# Fitting a minibinder to dihydrofolate reductase

This site on an alphaproteobacterial dihydrofolate reductase mixes nonpolar side chains with basic and acidic ones, many of them on loops. A binder has to cover the greasy surface without burying unpaired charges or stranding backbone groups that would otherwise hydrogen-bond to water.

Target sequence: MTYPANDPKGARVTIVLAADDGDGIGQDGGLPWHLPGDLAFFKRVTRGHPVVMGRTTHDAIGRALPGRTNVVVSRNPAYQPAEGCVLAGSLDEGLAQARAAPGGEDIMVIGGAAIFEQALSYADVFYLTRVHASFPADTALPDPDWASWRETWRDERAADDANAHPHTFLRYERVS

Starting 64-residue minibinder: MDEDEKKMVKFYLVLKKIREKHGIEPIKSQLGLLVPDGVEEFAEKHGLTEEEREELRKAAEEAA

A model of the two together, with the target as the first chain:
């Protein structure tokens, strides 16, 4: 396991995101789909760990996620995140704050695209929900350099009454 | 389907039923309704009945 810091017991950085068949991850600051199965998966993976996100993702959520330290990254020092959130001026600052928080041995980077792109060089684990459909999207999954990653787990889900699209939960670990 | 997923599905379906009854557009992120004040603010904004508010509150608390 590779850590982003010089500390031999440094924190793990885990990226959590969902993308459609065309690698679309967002439209107009929100998700083009609503899958309660993916929300449940998100909750399970992130529970007990700090979450790190950009302003656009935080604005879409609108509140601090309960039971987790919420770090919002924005270069605008006047930005006011929701009550209970921590503001960081950069991803590096945000990761340092998350590392010091309860559950900081595994830091959950949850979006958006600009934050994912920056976080890829730090990430040890990458959870991807592949939504098996195609949506109009204005934001795409940054190229993770898939040769650097190995799929270590998957769980395939059919569409159902509540989840309108089939989807696959995937876990990748960085090849070391 | 595990128990956490069942609770999230229930929350999604309760919210969908209420939104459609009131003509409310889909929201950008349902995570904001899973926090303590989220349901109450949503209910006040859209004029939900006490029954609707209680149903949504219970579902959100269980899914949170």
């Amino acid at each position: 396991m590779t850590y982003p810091a010089n500390d031999p017991k440094g924190a793990r950085v885990t990226i959590v995101l969902a993308a459609d068949d065309g690698d679309g991850i967002g439209q107009d600051g929100g998700l083009p789909w609503h899958l309660p199965g993916d929300l449940a998966f998100f909750k399970r993976v992130t529970r007990g760990h700090p979450v790190v996100m950009g302003r656009t993702t935080h604005d879409a959520i609108g509140r601090a996620l309960p039971g987790r330290t919420n770090v919002v990254v924005s270069r605008n020092p006047a930005y006011q995140p929701a009550e209970g959130c921590v503001l960081a001026g950069s991803l590096d600052e945000g990761l340092a704050q998350a590392r010091a928080a309860p559950g900081g041995e595994d830091i959950m980077v949850i979006g958006g695209a600009a934050i994912f792109e920056q976080a890829l060089s730090y990430a040890d684990v990458f959870y991807l929900t592949r939504v098996h459909a195609s949506f109009p999207a204005d934001t795409a999954l940054p190229d993770p350099d898939w040769a650097s990653w190995r799929e270590t787990w998957r769980d395939e889900r059919a569409a159902d009454d509540a989840n309108a699209h089939p989807h696959t939960f995937l876990r990748y670990e960085r090849v070391s | 389907m595990d128990e956490d997923e069942k609770k999230m599905v229930k929350f999604y379906l309760v919210l969908k039923k209420i939104r459609e009854k009131h003509g409310i557009e889909p929201i950008k992120s349902q995570l904001g309704l899973l926090v303590p004040d989220g349901v109450e603010e949503f209910a006040e904004k859209h004029g939900l009945t006490e029954e609707e508010r209680e149903e949504l509150r219970k579902a959100a608390e269980e899914a949170a």

Every structure here is computed, and every binding outcome is inferred from those models rather than measured.

## 1. Q30→W

Binder Q30, in helix 2, only grazes target H34 and L39. With tryptophan, predicted affinity is essentially unchanged, and the starting design remains the current lead. The indole lies against target H34, P36 and L39, so the added contact may be offset by the cost of accommodating a large ring.

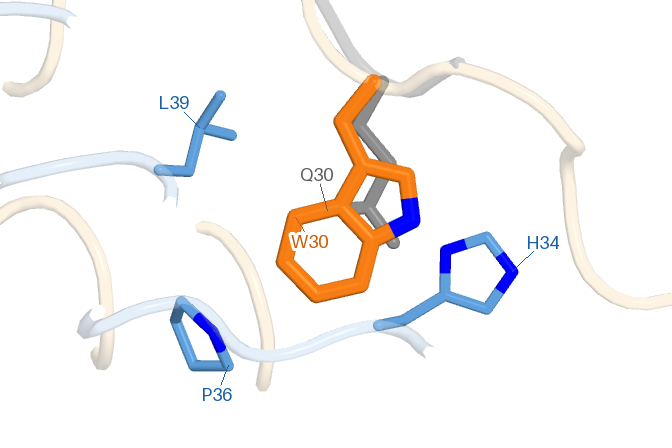
Q30→W beside target H34, P36 and L39, with the old side chain gray, the new one orange and target residues blue. These views use one predicted model apiece and draw its polar contacts as dashes; some don't hold up in repeat predictions, and the text doesn't count them.

## 2. Y12→R

Binder Y12, in helix 1, rests against target P36 and A162. The arginine variant is predicted to bind far worse and is dropped. The model cannot place it reliably, leaving no contacts to interpret. A flexible, charged chain is plausibly a poor substitute for a ring on this nonpolar patch.

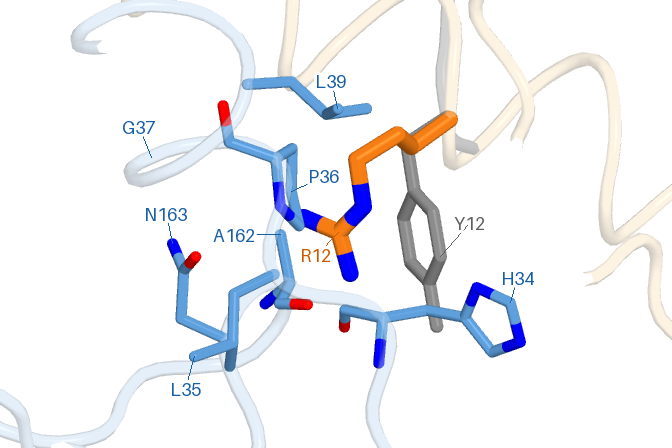
Y12→R, overlaid on the current lead's pose, near target H34, P36, L39 and A162.

## 3. K28→E

Binder loop residue K28 hydrogen-bonds to the backbone of target D28. Reversing its charge leaves predicted binding about level, and lysine stays. Glutamate loses the bond and merely brushes the nearby target surface, which suggests that this bond alone contributes little.

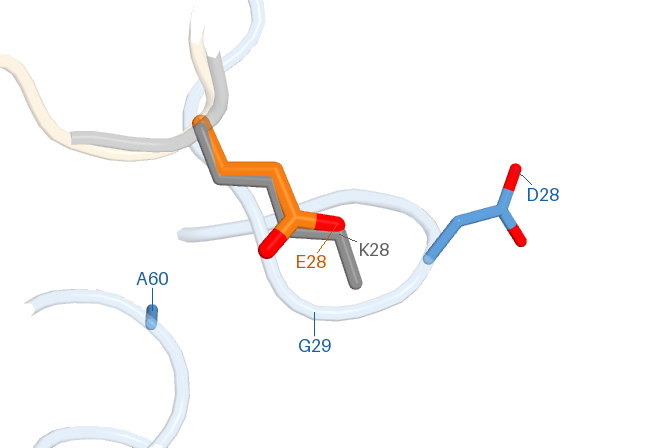
K28→E near target D28, G29 and A60.

## 4. Q30→L

Binder Q30 still makes only glancing contact with target H34 and L39. The leucine variant is predicted to bind better and becomes the current lead. L30 settles against both residues, probably covering nonpolar surface without glutamine's polar amide or tryptophan's bulk.

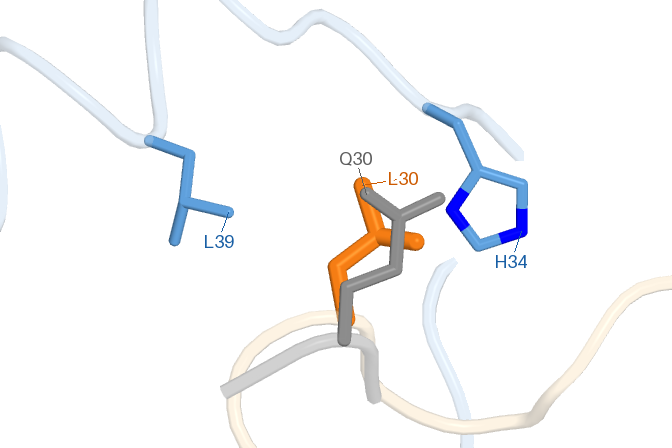
Q30→L beside target H34 and L39.

## 5. D4→H

In helix 1 of the current lead, D4 forms salt bridges with target R44 and R47. Predicted affinity decreases with histidine, so D4 is kept. The ring leans on target R44, and binder M8 gains contact with target K43, but neither seems to make up for the lost charge pairing.

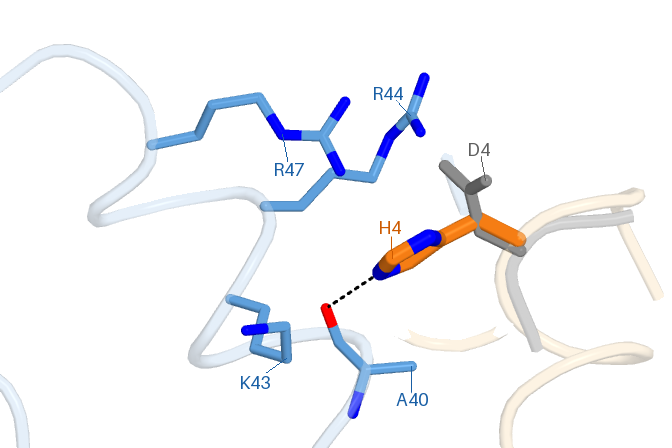
D4→H among target A40, K43, R44 and R47.

## 6. S29→L

Binder S29, in the loop before helix 2, touches target A60. The model rates leucine about the same, and the current lead stands. L29 reaches target L31 and I61 as well as A60, while binder L30 loses target H34. The gain and loss may cancel.

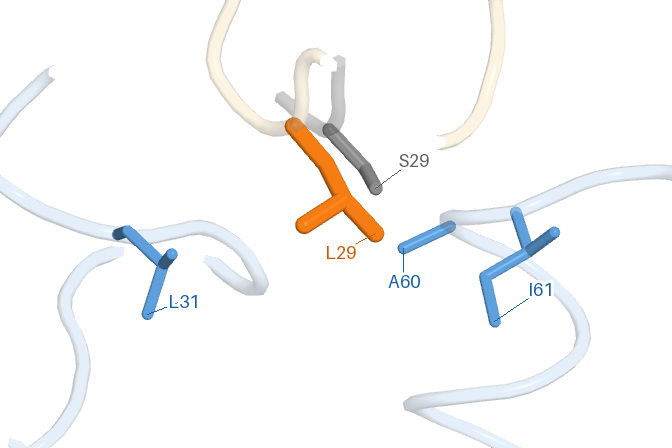
S29→L with target L31, A60 and I61.

## 7. I27→P

Binder I27, in the same loop, hydrogen-bonds through its backbone to target H34. Proline increases predicted affinity and is carried forward. P27 itself hardly reaches H34, and binder D4 loses its bridge to target R47. However, binder K28, S29 and V35 gain contacts with target A60, I61 and P66, respectively. Proline restricts backbone rotation and may hold the loop in a shape that suits its neighbors.

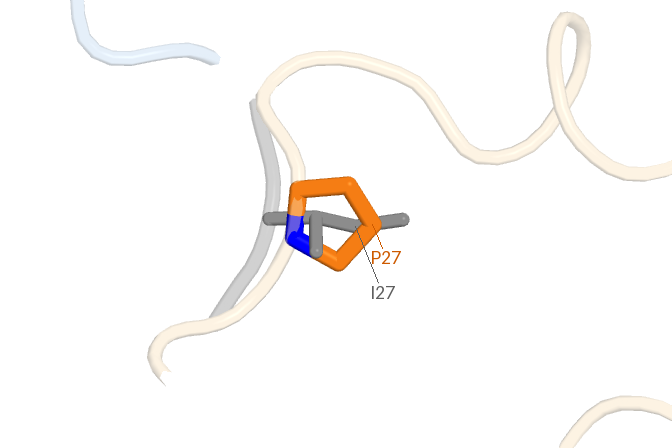
I27→P, with no target residue close enough to be drawn.

## 8. V9→L and L30→R

Binder V9, in helix 1, contacts target P36 and A162, while binder L30 contacts target L39. By the model, this variant is far less likely to bind, and neither mutation is kept. L9 retains only P36. R30 extends to target L17 and A18 and pairs with target D38, while binder K28 and S29 lose contacts. Burying arginine may disturb the loop despite the salt bridge, although the two mutations cannot be judged separately.

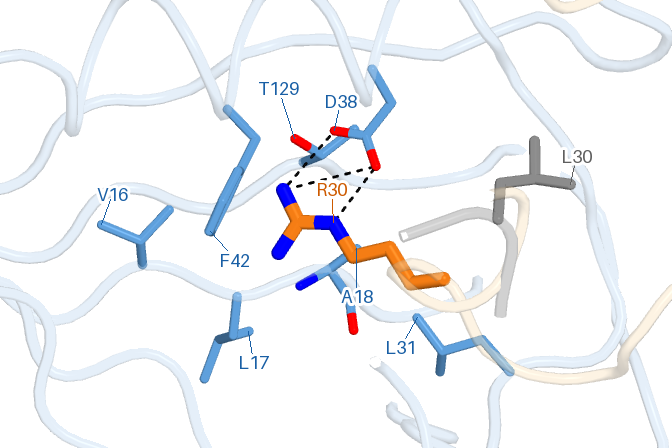
L30→R near target L17, A18 and D38, with the old binder overlaid on the new pose.

## 9. L31→Y

Binder L31, in helix 2, nestles among target L39, F42 and I61. The tyrosine variant is predicted to bind worse, so leucine stays. Y31 contacts target L39, F42 and L65 and hydrogen-bonds to the backbone of target L39 and K43, but binder L34 loses target L39. The larger ring may upset the fit more than its hydrogen bonds repay.

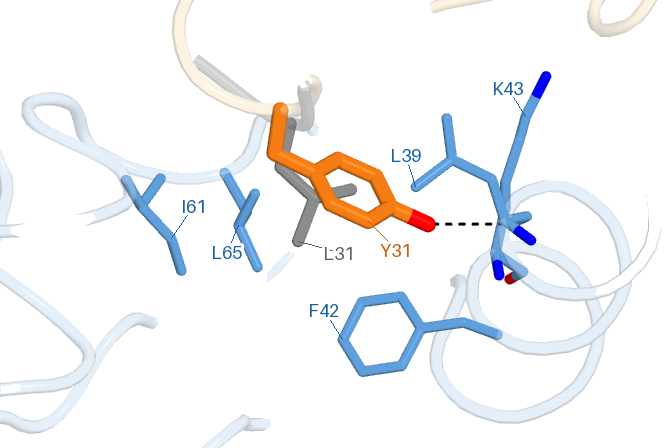
L31→Y among target L39, F42, K43, I61 and L65.

## 10. A63→Y

Binder A63, in helix 4, makes a backbone hydrogen bond to target K43. Predicted affinity decreases sharply with tyrosine, and alanine is retained. Y63 lies against K43 without that bond. Binder D4 regains target R47, but binder K28, S29 and L34 lose packing, suggesting that bulk near the terminus shifts the wider interface.

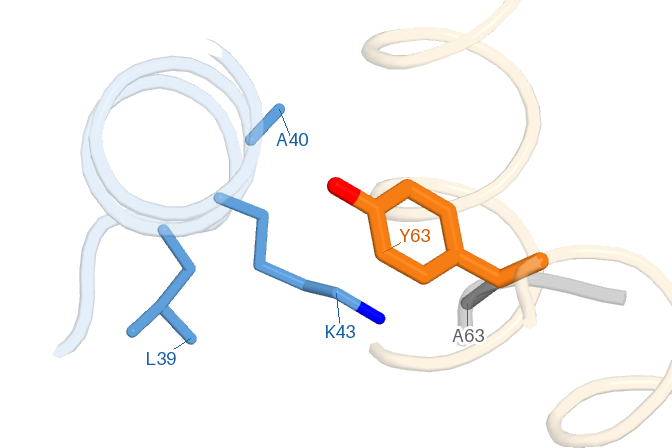
A63→Y near target L39, A40 and K43.

## 11. Y12→L and G38→D

Binder Y12 covers target H34, P36 and A162, and G38, in binder helix 3, skims target R63. The variant is predicted to bind much worse and is set aside. L12 touches target P36 and L39, while binder D38 finds no stable partner. Binder L30 and L31 both lose target L39, and binder E5 approaches the like-charged target D160, despite new polar contacts elsewhere. Losing the ring may reseat helix 1, but either mutation could be responsible.

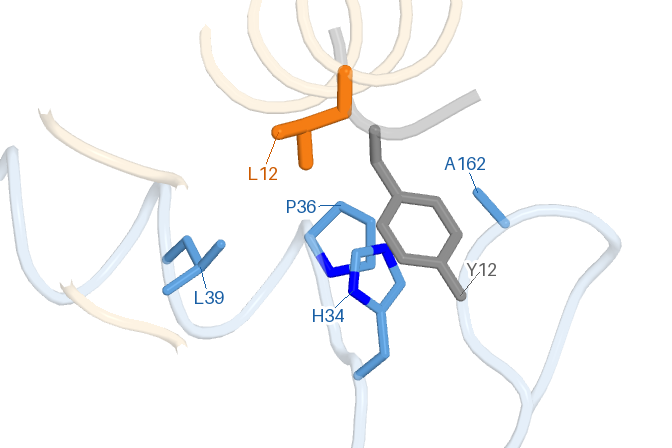
Y12→L with target H34, P36, L39 and A162.

## 12. L30→F

Binder L30 sits against target L39. Phenylalanine makes no appreciable difference to predicted binding, so leucine remains. The ring contacts target H34 instead, apparently trading one packing partner for another of similar value.

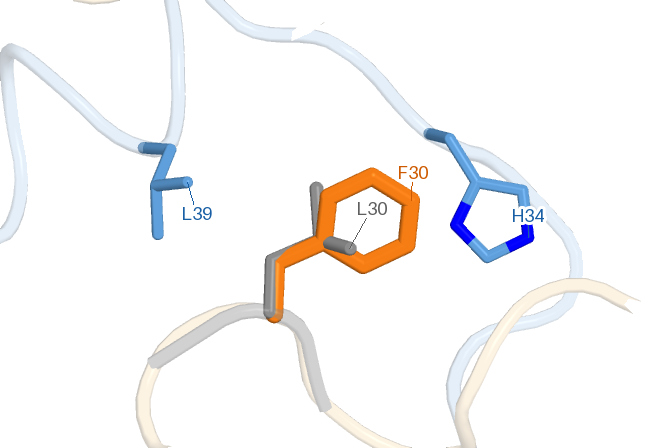
L30→F beside target H34 and L39.

## 13. K28→N and A64→D

Binder K28 bonds to the backbone of target D28 and touches target G30 and A60. The binder's terminal A64 bonds through its backbone to target K43. Together, the mutations cause a large decrease in predicted affinity and are discarded. N28 makes only faint contacts, binder S29 loses target A60 and I61, and D64 keeps its backbone bond. A loosened loop is possible, but K28→E is tolerated, so losing lysine is not a sufficient explanation, and D64 may contribute.

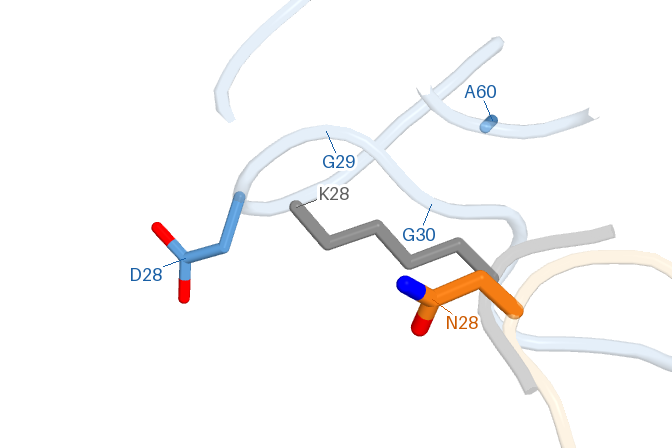
K28→N near target D28, G29, G30 and A60.

## 14. S29→L and G32→Q

Binder S29 contacts target A60 and I61, and G32, in binder helix 2, makes a backbone hydrogen bond to target R63. This variant is more likely to bind, by the model, and becomes the current lead. L29 spreads across target G30, L31, A60 and I61. Q32 bonds to the backbone of target A60 and lies against I61. Binder P36 now bonds to target R63 and binder D4 regains target R47, although binder K28, L31 and V35 each shed some packing. Since S29→L alone is neutral in an earlier background, the gain may depend on Q32, or on leucine fitting better alongside Q32 or P27.

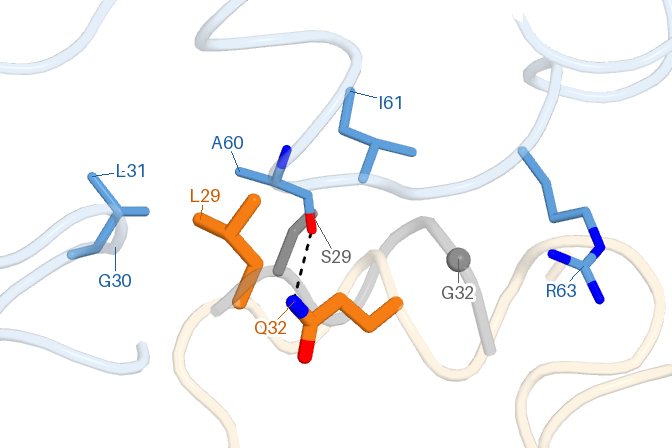
S29→L and G32→Q with target G30, L31, A60, I61 and R63.

## 15. L30→T

In the current lead, L30 rests on target H34 and L39. Threonine lowers predicted affinity and is not adopted. T30 scarcely reaches H34, and binder L29 loses target G30, though binder Y12 picks up H34. A short, partly polar side chain probably leaves this patch poorly covered.

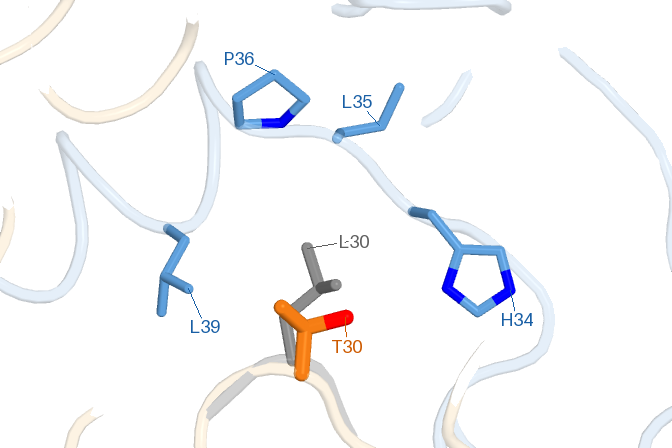
L30→T near target H34, L35, P36 and L39.

## 16. L30→K and E41→R

Binder L30 contacts target H34 and L39, while E41, in binder helix 3, forms a salt bridge with target R63. The variant is predicted to bind far worse, leaving the current lead in place. K30 hydrogen-bonds to H34 but leaves L39, and R41 puts a positive charge beside R63. Binder Y12 and L13 also lose target A162. Lost packing and charge repulsion are both plausible causes, and this variant isolates neither.

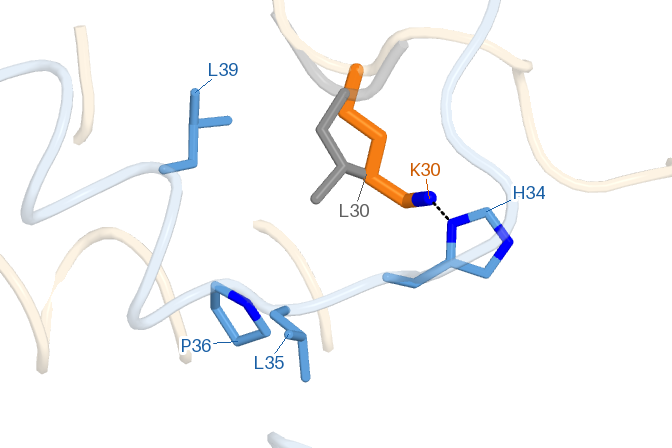
L30→K near target H34, L35, P36 and L39.

## 17. D2→F

D2, in the binder's N-terminal loop, pairs with target R44 and both touches target M1 and bonds to its backbone. Predicted affinity holds roughly steady with phenylalanine, and aspartate is kept. F2 only brushes R44, and binder D4 loses its bridge to target R47. The contacts do not explain why these losses cost so little.

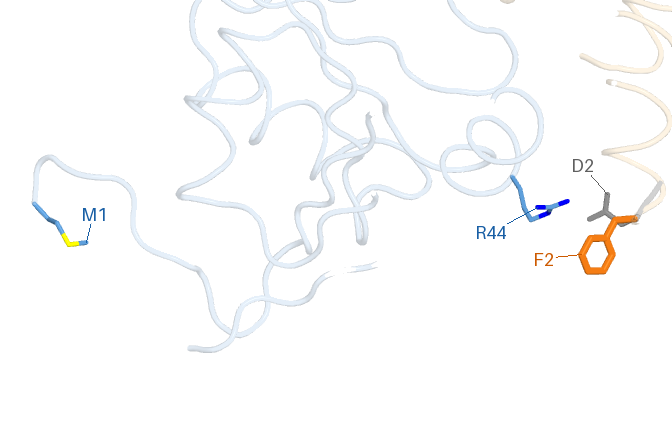
D2→F beside target M1 and R44.

## 18. L29→S

Binder L29 covers target G30, L31, A60 and I61. Restoring serine makes the design less likely to bind, by the model, so leucine stays. S29 touches only A60, and new contacts from binder K28 and L31 apparently do not compensate. Leucine therefore contributes when P27 and Q32 are present, probably through its broader nonpolar coverage.

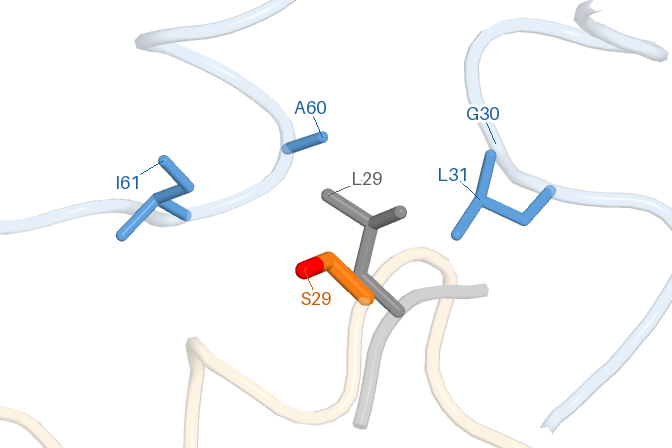
L29→S with target G30, L31, A60 and I61.

## The resulting design

The best design is variant 14, carrying I27→P, S29→L, Q30→L and G32→Q. It is predicted to bind far better than the start, and its interface is modelled with confidence.

Final sequence: MDEDEKKMVKFYLVLKKIREKHGIEPPKLLLQLLVPDGVEEFAEKHGLTEEEREELRKAAEEAA

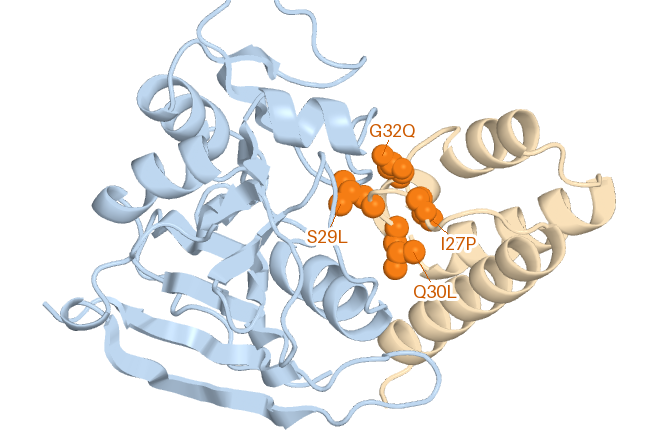
The final complex, with the target pale blue, the binder pale orange and side chains that differ from the start as orange spheres.

## What this target wants from a binder

The predictions favor a run of leucines at binder positions 29 to 31, covering target L31, H34, L39, A60, I61 and L65. Position 30 accepts phenylalanine about equally, whereas threonine does worse and tryptophan offers nothing over glutamine. Position 31 prefers leucine to tyrosine. Proline is favored at 27, and leucine at 29 shows its benefit in a design that also has P27 and Q32, whose amide reaches the target backbone.

Around this core, the models favor keeping binder Y12 against target P36 and A162, an acidic residue at 4 facing target R44 and R47, and a small residue at 63 beside target K43. Keeping binder E41 opposite target R63 is chemically sensible, though it is changed only alongside another mutation.

The predictions argue against arginine at 12, bulk at 63 and, on the weaker evidence of paired mutations, positive charge at 30 or 41. Extra contact at one position is a poor guide on its own, because several variants gain it while their neighbors lose packing and predicted affinity fails to rise.